Q: The target is a eukaryotic MIP18 family-like domain-containing protein: MTLQNENPTVYETSTSTRVPRAHEEDESMPDAFDAEEIFDLIRNINDPEHPLTLEQLNVTQLRLISVDDDQSSITVRFTPTIPHCSMATLIGLCIRVRLLRSLPPRFKVTVMVTEGTHNSEAAVNKQLNDKERVAAALENNALSSVVNQCLSSAVVV

The starting design is a 75-residue minibinder: GEEERRRIASIHLLAAAFEFSYANEFEEGLTARDFIAYFKRRYPGPGREDFMAEFRLTPDELRREIARVWAEYTQ

Predicted starting complex, target first:
């Protein structure tokens, strides 16, 4: 059993141009987000192992994002390319960091593996959503360096 | 090449270091020996052999790389 997906399936990326909504141009209103905006923030994150984006690997998908702007709540699921992916926690951390840096502080961000797609689903989900432990981990220079490398090619929208 | 394989192996070990730190509530005083023991539980016999084969590491090279990653992680 390999620890990496050496020949991952590469999916066609969306070419659709998102049309801005009126409330996004009004500074006097709170920023309102939808799933498309969240997807735009995370789709171009690089996989730590492959020279491919999370969208190209089908790790992130628009349909896996749930936004409740009224409750300031965002849930992002991601799908590891193989069920024993040892990079799942790092991928989830990259998603979490990207969103925390890009979203207003009012948002509660939950990052989880897609149900039934990872052998350590419960442990990964618990770790990724422990805000105090995630913050402590990001003070680590080695870990934050890898995260920042994965985020360096992400599109800022 | 060999440098890319080692870079990827180090990233996997770094992810394991994060998991280990979390499992121990980021307790101070955790040693490289503690992390090596964790790694052996995370990657039991056949899993460690698969790791070594994939990244072309001997047992001694793996142990040294685990210790090196832990030292870097805990700086």
């Amino acid at each position: 059993m390999t620890l990496q997906n050496e020949n991952p399936t590469v999916y066609e990326t969306s070419t659709s141009t998102r049309v801005p909504r009126a409330h996004e141009e009004d500074e006097s209103m709170p920023d309102a987000f939808d799933a498309e905006e969240i997807f735009d923030l995370i789709r171009n994150i690089n996989d730590p192992e492959h020279p491919l984006t999370l969208e190209q690997l089908n790790v992130t998908q628009l349909r896996l994002i749930s936004v409740d702007d009224d409750q300031s709540s965002i849930t992002v699921r991601f799908t590891p390319t193989i069920p024993h992916c040892s990079m799942a926690t790092l991928i989830g951390l990259c998603i979490r960091v990207r969103l925390l840096r890009s979203l207003p502080p009012r948002f509660k961000v939950t990052v989880m593996v897609t149900e039934g797609t990872h052998n350590s689903e419960a442990a990964v989900n618990k770790q990724l959503n422990d805000k105090e432990r995630v913050a402590a981990a990001l003070e680590n220079n080695a870990l934050s360096s890898v995260v920042n490398q994965c985020l360096s090619s992400a599109v800022v929208v | 090449g060999e440098e890319e394989r080692r870079r990827i192996a180090s990233i996997h070990l770094l992810a394991a270091a994060f998991e280990f730190s979390y499992a121990n509530e980021f307790e101070e005083g955790l040693t490289a020996r503690d992390f090596i023991a964790y790694f052996k539980r995370r990657y039991p016999g056949p899993g460690r052999e698969d790791f070594m084969a994939e990244f072309r590491l001997t047992p001694d090279e793996l142990r040294r790389e685990i210790a090196r990653v832990w030292a870097e992680y805990t700086q």

Where do they meet?

A: Binder helix 1 lies across the target's M87, L93, A137, L143 and V146 and reaches its polar K126, Q127, D130 and R133. Helix 3 meets the target's N-terminal residues, and helix 4 sits by its N140. All structures and outcomes here are computed predictions, with no measurement to confirm them. Each trial alters the best binder so far, called the reference, and is compared with it.

Q: What happens with F18->D and F55->N?

A: The variant scores below the starting design, which stays the reference. Binder F18, in helix 1, rests against target L93, Q127, A137 and L143, and F55, in helix 3, against target Q4. The variant cannot be placed reliably, so its contacts are unknown, though a carboxylate would plausibly suit that largely nonpolar patch poorly.

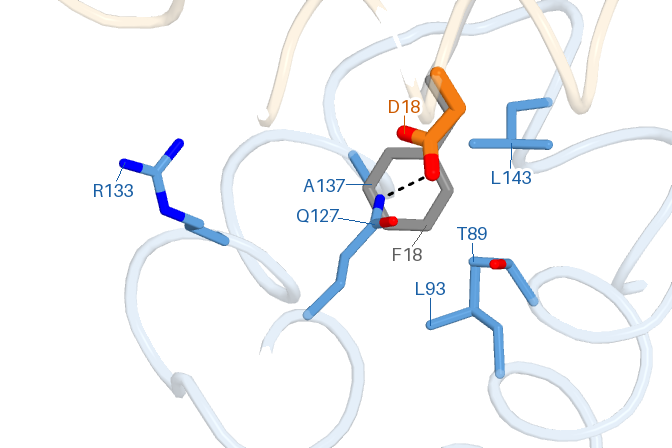
F18->D is shown near target T89, L93, Q127, R133, A137 and L143, with the old side chain gray, the new one orange and target residues blue. The close-ups each come from a single predicted structure, whose polar contacts are dashed; the text follows the consensus of the predictions, so the two can differ.

Q: And E54->V with F55->Q, in helix 3?

A: The modelled interaction gets weaker. Both original residues touch target Q4, and binder E54 hydrogen-bonds to it, despite lying near the like charge of target E6. Losing those contacts may outweigh relieving the repulsion, but no dependable arrangement of the complex emerges to support that.

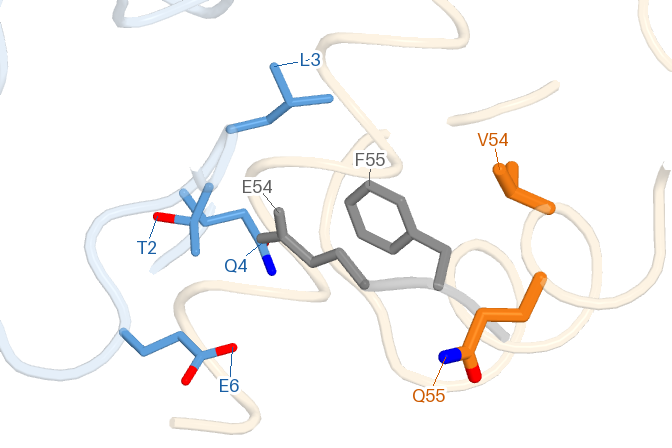
E54->V and F55->Q are laid onto the earlier design's pose beside target T2, L3, Q4 and E6.

Q: What does F18->W do alone?

A: It scores far above the reference and takes its place. Tryptophan keeps the contacts with target L93, Q127, A137 and L143 and also reaches T89, although the backbone hydrogen bond to Q127 goes. The larger ring probably fills this patch more completely.

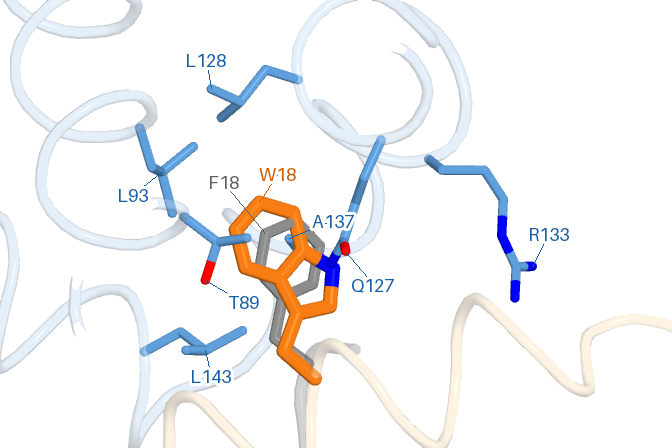
F18->W is shown among target T89, L93, Q127, L128, R133, A137 and L143.

Q: With W18 in place, what about Y22->F and G47->L?

A: They score about level with the reference and are not kept. In helix 1, binder F22 still lies against target K126, Q127, D130 and R133, but lacks the hydroxyl that bonded to D130. In helix 3, L47 only grazes target M1, as glycine did. The hydroxyl looks dispensable here, unless the two changes offset each other.

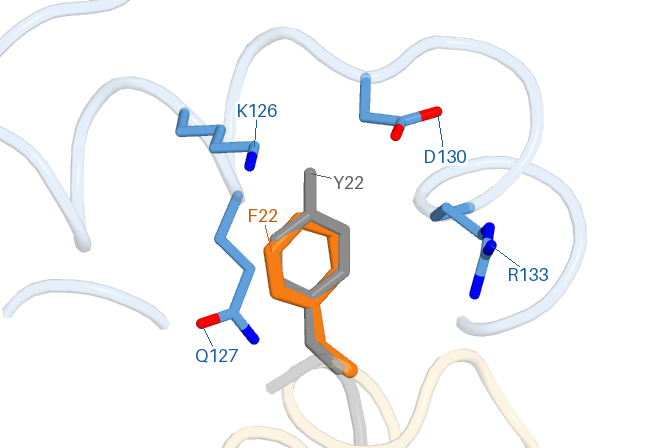
Y22->F is shown with target K126, Q127, D130 and R133.

Q: How do Y22->L and Y43->I fare?

A: The modelled interaction gets much weaker. Leucine retains target Q127 and R133 but loses K126 and D130, while the binder's loop position 43 lets go of target L3. Binder A15 also loses target L90, though W18 gains a hydrogen bond to the backbone of target R133. A flat ring at 22 may span this surface better than leucine, but either change could carry the cost.

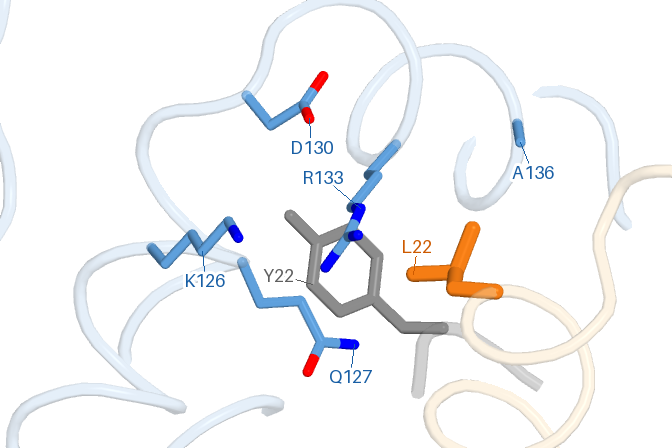
Y22->L is shown with target K126, Q127, D130, R133 and A136.

Q: What about I8->K with Y73->N?

A: That pair falls far below the reference. Position 8, in helix 1, touches target E49 either way. In helix 4, asparagine hydrogen-bonds to target N140 but gives up tyrosine's packing against N140 and L143, and binder I11 and E72 lose target V146 and A142 respectively. Lost nonpolar contact is a likely cause, though the lysine may contribute.

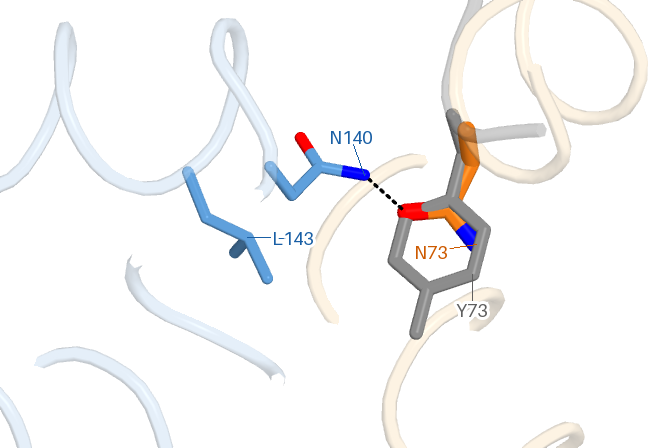
Y73->N is shown beside target N140 and L143.

Q: And Y22->F with A37->R?

A: This variant scores below the reference. Binder F22 again keeps its packing and loses the hydrogen bond to target D130. Position 37, in helix 2, has no lasting contact with the target before or after. Since Y22->F was also part of a level trial, the arginine may act indirectly, but the contacts do not explain the difference.

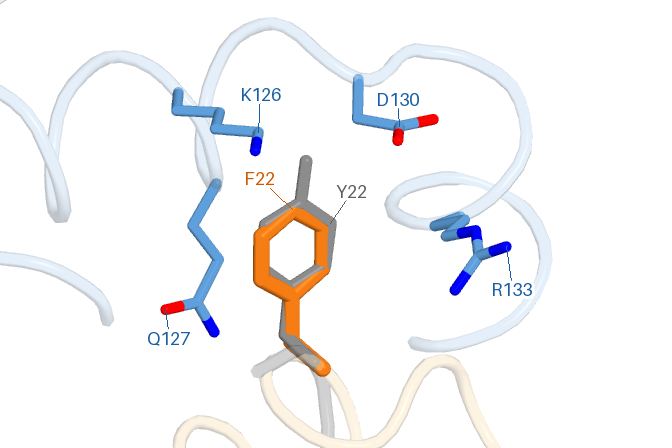
Y22->F is shown against target K126, Q127, D130 and R133.

Q: What comes of I11->V and F39->W?

A: The modelled interaction is essentially unchanged, so the reference stands. Valine in helix 1 touches target M87 and V146 just as isoleucine does, suggesting that a slightly smaller branched side chain suffices. Binder W39, in helix 2, merely brushes target L3, where phenylalanine had no consistent contact.

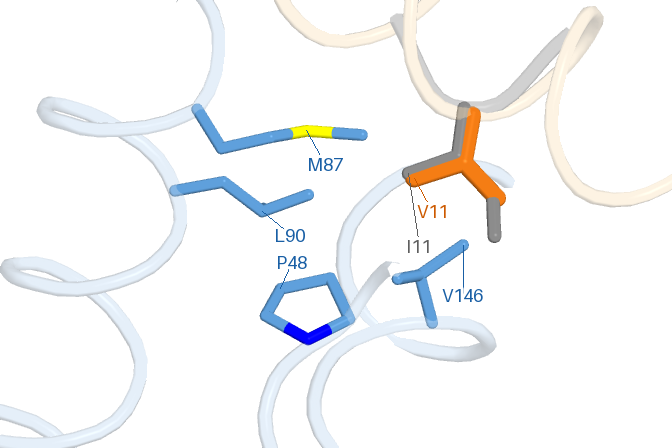
I11->V is shown with target P48, M87, L90 and V146.

Q: How about S21->E and F51->Y?

A: They roughly tie with the reference and are set aside. Position 21, in helix 1, does not engage the target in either form. In helix 3, position 51 trades packing against target L3 for glancing contact with Q4 and S86. Binder Y43 also loses target L3 while E54 picks it up, so the shifts may balance.

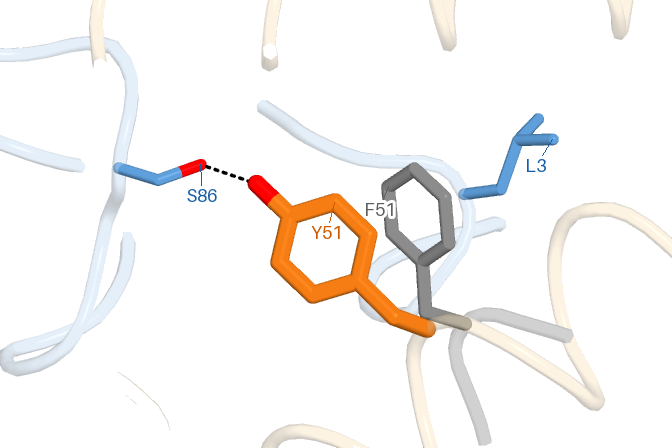
F51->Y is shown near target L3 and S86.

Q: What do I8->K and L14->Y do, both in helix 1?

A: They make the modelled interaction far weaker. Lysine adds a hydrogen bond to the backbone of target E49. However, leucine touched target A142 and L143, whereas tyrosine keeps only A142, and binder E72 loses its own contact there. Tyrosine may be too bulky for this spot, but I8->K has now appeared in two large drops and cannot be cleared.

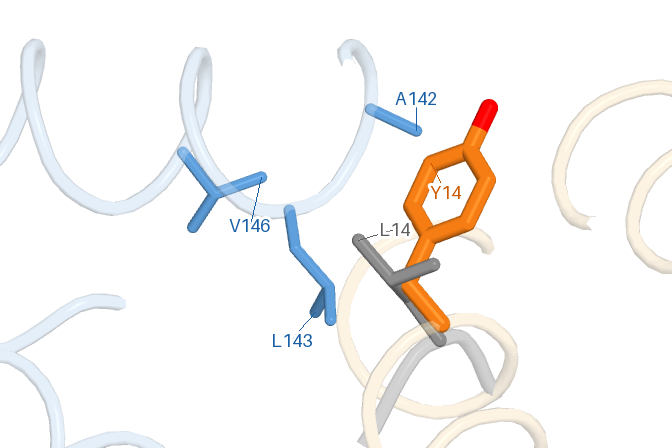
L14->Y is shown with target A142, L143 and V146.

Q: And S21->Q with P46->Q?

A: The result is about even, and the reference stays. Binder position 21 still has no stable partner on the target, and position 46, in helix 3, skims target M1 as either proline or glutamine. Both seem too peripheral to matter much.

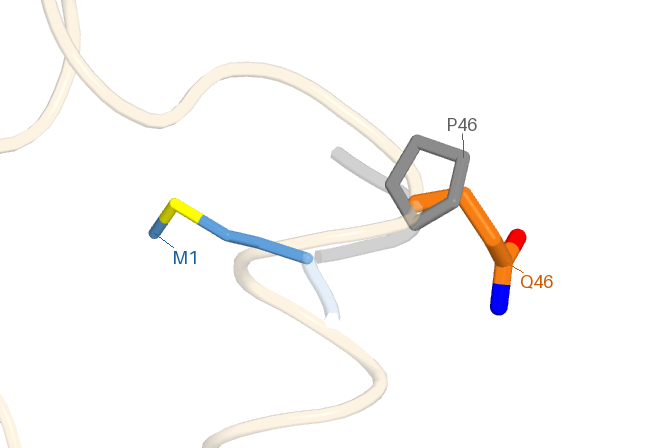
P46->Q is shown beside target M1.

Q: What about P46->D with E54->Q?

A: The modelled interaction holds about steady, and neither change is kept. Aspartate drops the faint contact with target M1. Glutamine removes the like-charge pairing with target E6 and still touches it, but no longer meets Q4. Neutralizing binder position 54 apparently brings no net gain in this combination.

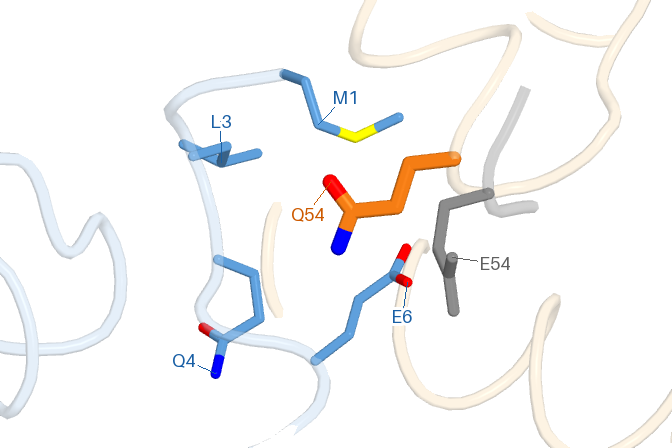
E54->Q is shown with target M1, L3, Q4 and E6.

Q: How does A15->K do by itself?

A: It scores far below the reference. The small alanine in helix 1 sits against target L90. Lysine instead contacts target S86 and hydrogen-bonds to its backbone, while binder Y73 loses target L143. A long, charged side chain probably does not fit where the methyl group did, and shifts the surrounding interface.

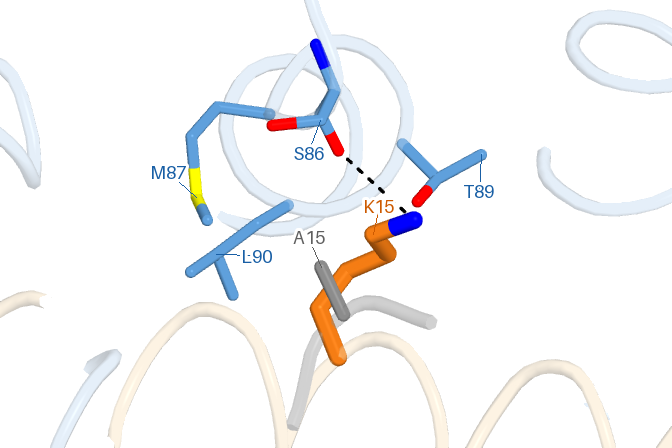
A15->K is shown among target S86, M87, T89 and L90.

Q: And P46->E by itself?

A: There is no appreciable difference from the reference, which remains. Proline's marginal contact with target M1 disappears with glutamate, which suggests that it contributes little.

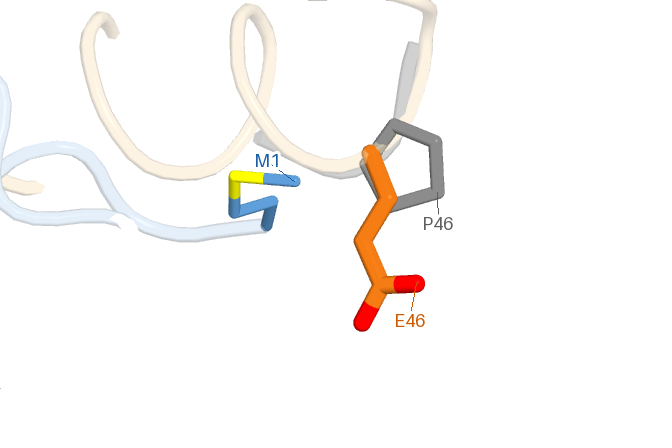
P46->E is shown near target M1.

Q: What happens with A15->I and W18->F?

A: A much weaker modelled interaction results. In the reference, binder A15 meets target L90, and W18 spans the patch from target T89 to L143. The variant's placement is too uncertain to read contacts from. Restoring phenylalanine undoes a large gain and could account for the drop, so any crowding by isoleucine is conjecture.

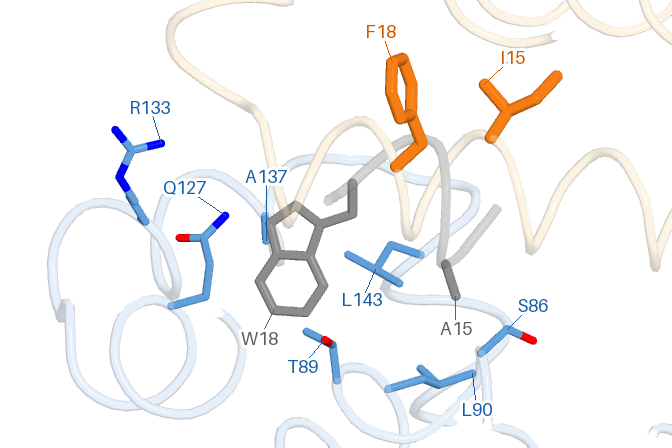
W18->F and A15->I are shown with target S86, T89, L90, Q127, R133, A137 and L143.

Q: What about A15->K together with E25->D?

A: The pair lands far below the reference. Lysine again exchanges target L90 for S86, and here binder Y22 also loses its hydrogen bond to target D130. At loop position 25, the shorter aspartate gives up a light touch on target R133. Given its effect alone, the lysine is probably the main cause.

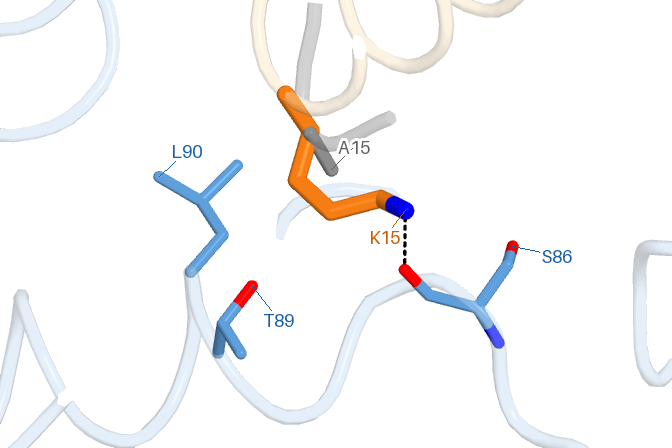
A15->K is shown beside target S86, T89 and L90.

Q: How do G47->L and E54->R fare in helix 3?

A: The modelled interaction gets stronger, and this variant becomes the reference. Arginine keeps the contacts with target Q4 and E6 and turns a like-charge pairing with E6 into a salt bridge. Where glycine hardly reached target M1, leucine now lies against M1, T2, L3 and H84. Charge complementarity is an attractive explanation, but leucine packs more extensively than in its earlier trial, so the credit cannot be divided.

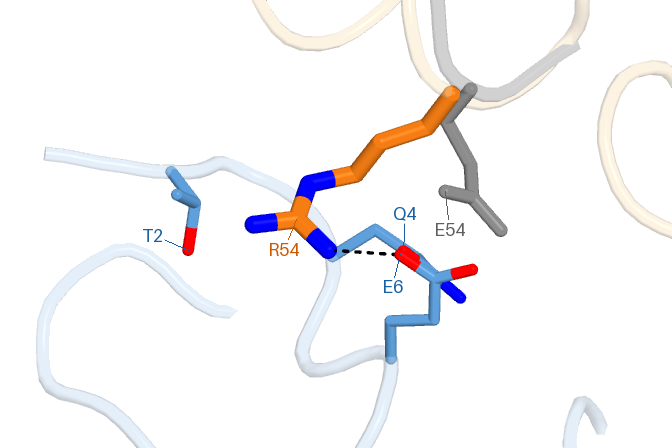
E54->R is shown with target T2, Q4 and E6.

Q: From there, what do Y22->L and L47->I do?

A: They score far below the new reference. Binder L22 again holds only target Q127 and R133, losing K126 and D130. Isoleucine at 47 loses leucine's contacts with target M1, T2, L3 and H84, perhaps because it branches closer to the backbone. Both trials with Y22->L drop sharply, which points toward a need for the ring, though neither isolates it.

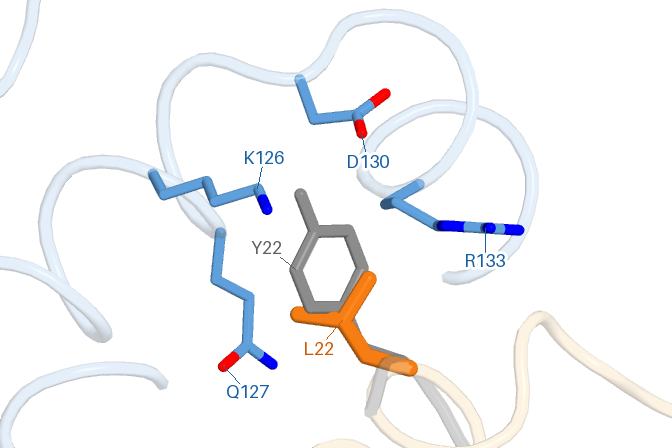
Y22->L is shown against target K126, Q127, D130 and R133.

Q: And E19->N with R42->Q?

A: This variant scores above the reference, and both changes are carried forward. In helix 1, glutamate only brushed target Q127, whereas asparagine hydrogen-bonds to T89, Q127 and the backbone of S86. In helix 2, glutamine gives up arginine's hydrogen bond to target S120. Binder Y43 also gains a hydrogen bond to target S86, and R54 a salt bridge to target E49. The short neutral amide, both donor and acceptor, plausibly suits this polar spot, although it is not tested alone.

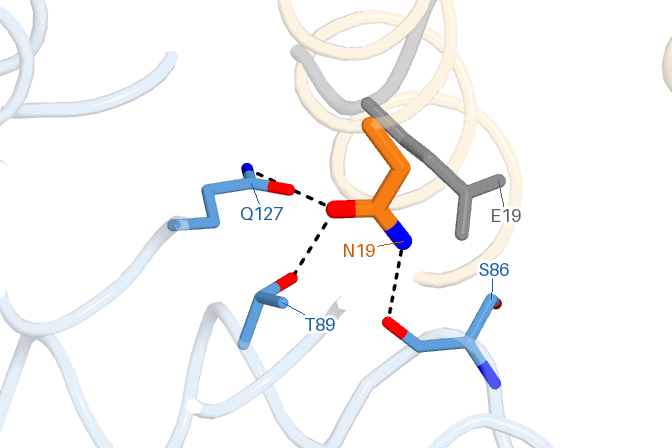
E19->N is shown with target S86, T89 and Q127.

Q: Which design ranks highest overall?

A: The one carrying F18->W, E19->N, R42->Q, G47->L and E54->R. It scores far above the start, and its interface is predicted with confidence.

Its sequence is: GEEERRRIASIHLLAAAWNFSYANEFEEGLTARDFIAYFKRQYPGPLREDFMARFRLTPDELRREIARVWAEYTQ

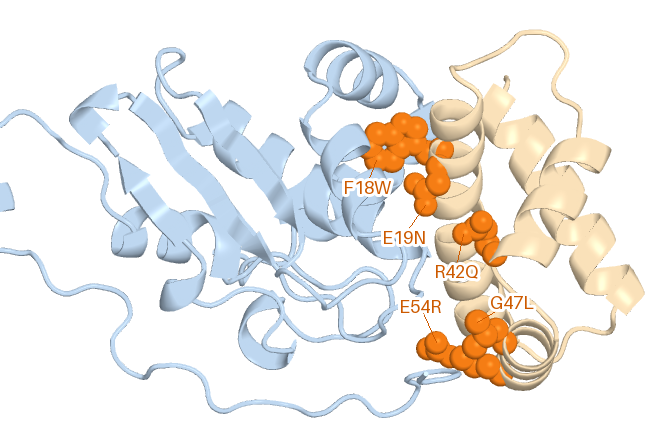
The whole final complex is shown with the target pale blue, the binder pale orange and the side chains that differ from the start as orange spheres.

Q: So what does this target want from a binder?

A: The predictions favor a closely fitted helix 1. The clearest evidence is for tryptophan at binder position 18, against target T89, L93, Q127, A137 and L143, and for small alanine over lysine at 15. Paired changes suggest an aromatic ring at 22, asparagine at 19 and leucine at 14, with isoleucine or valine serving at 11.

Beyond that helix, they favor arginine at 54, facing target E6 and E49, together with leucine at 47, facing target M1 and H84, and they support keeping tyrosine at 73 against target N140 and L143. Binder positions 21 and 46 tolerate the polar and acidic residues tried.

They disfavor lysine at 15 and, less certainly, aspartate at 18, leucine at 22, tyrosine at 14, lysine at 8 and polar replacements for binder F55. Several low-ranking variants gain a hydrogen bond while losing nonpolar packing, so that trade is predicted to be one to avoid.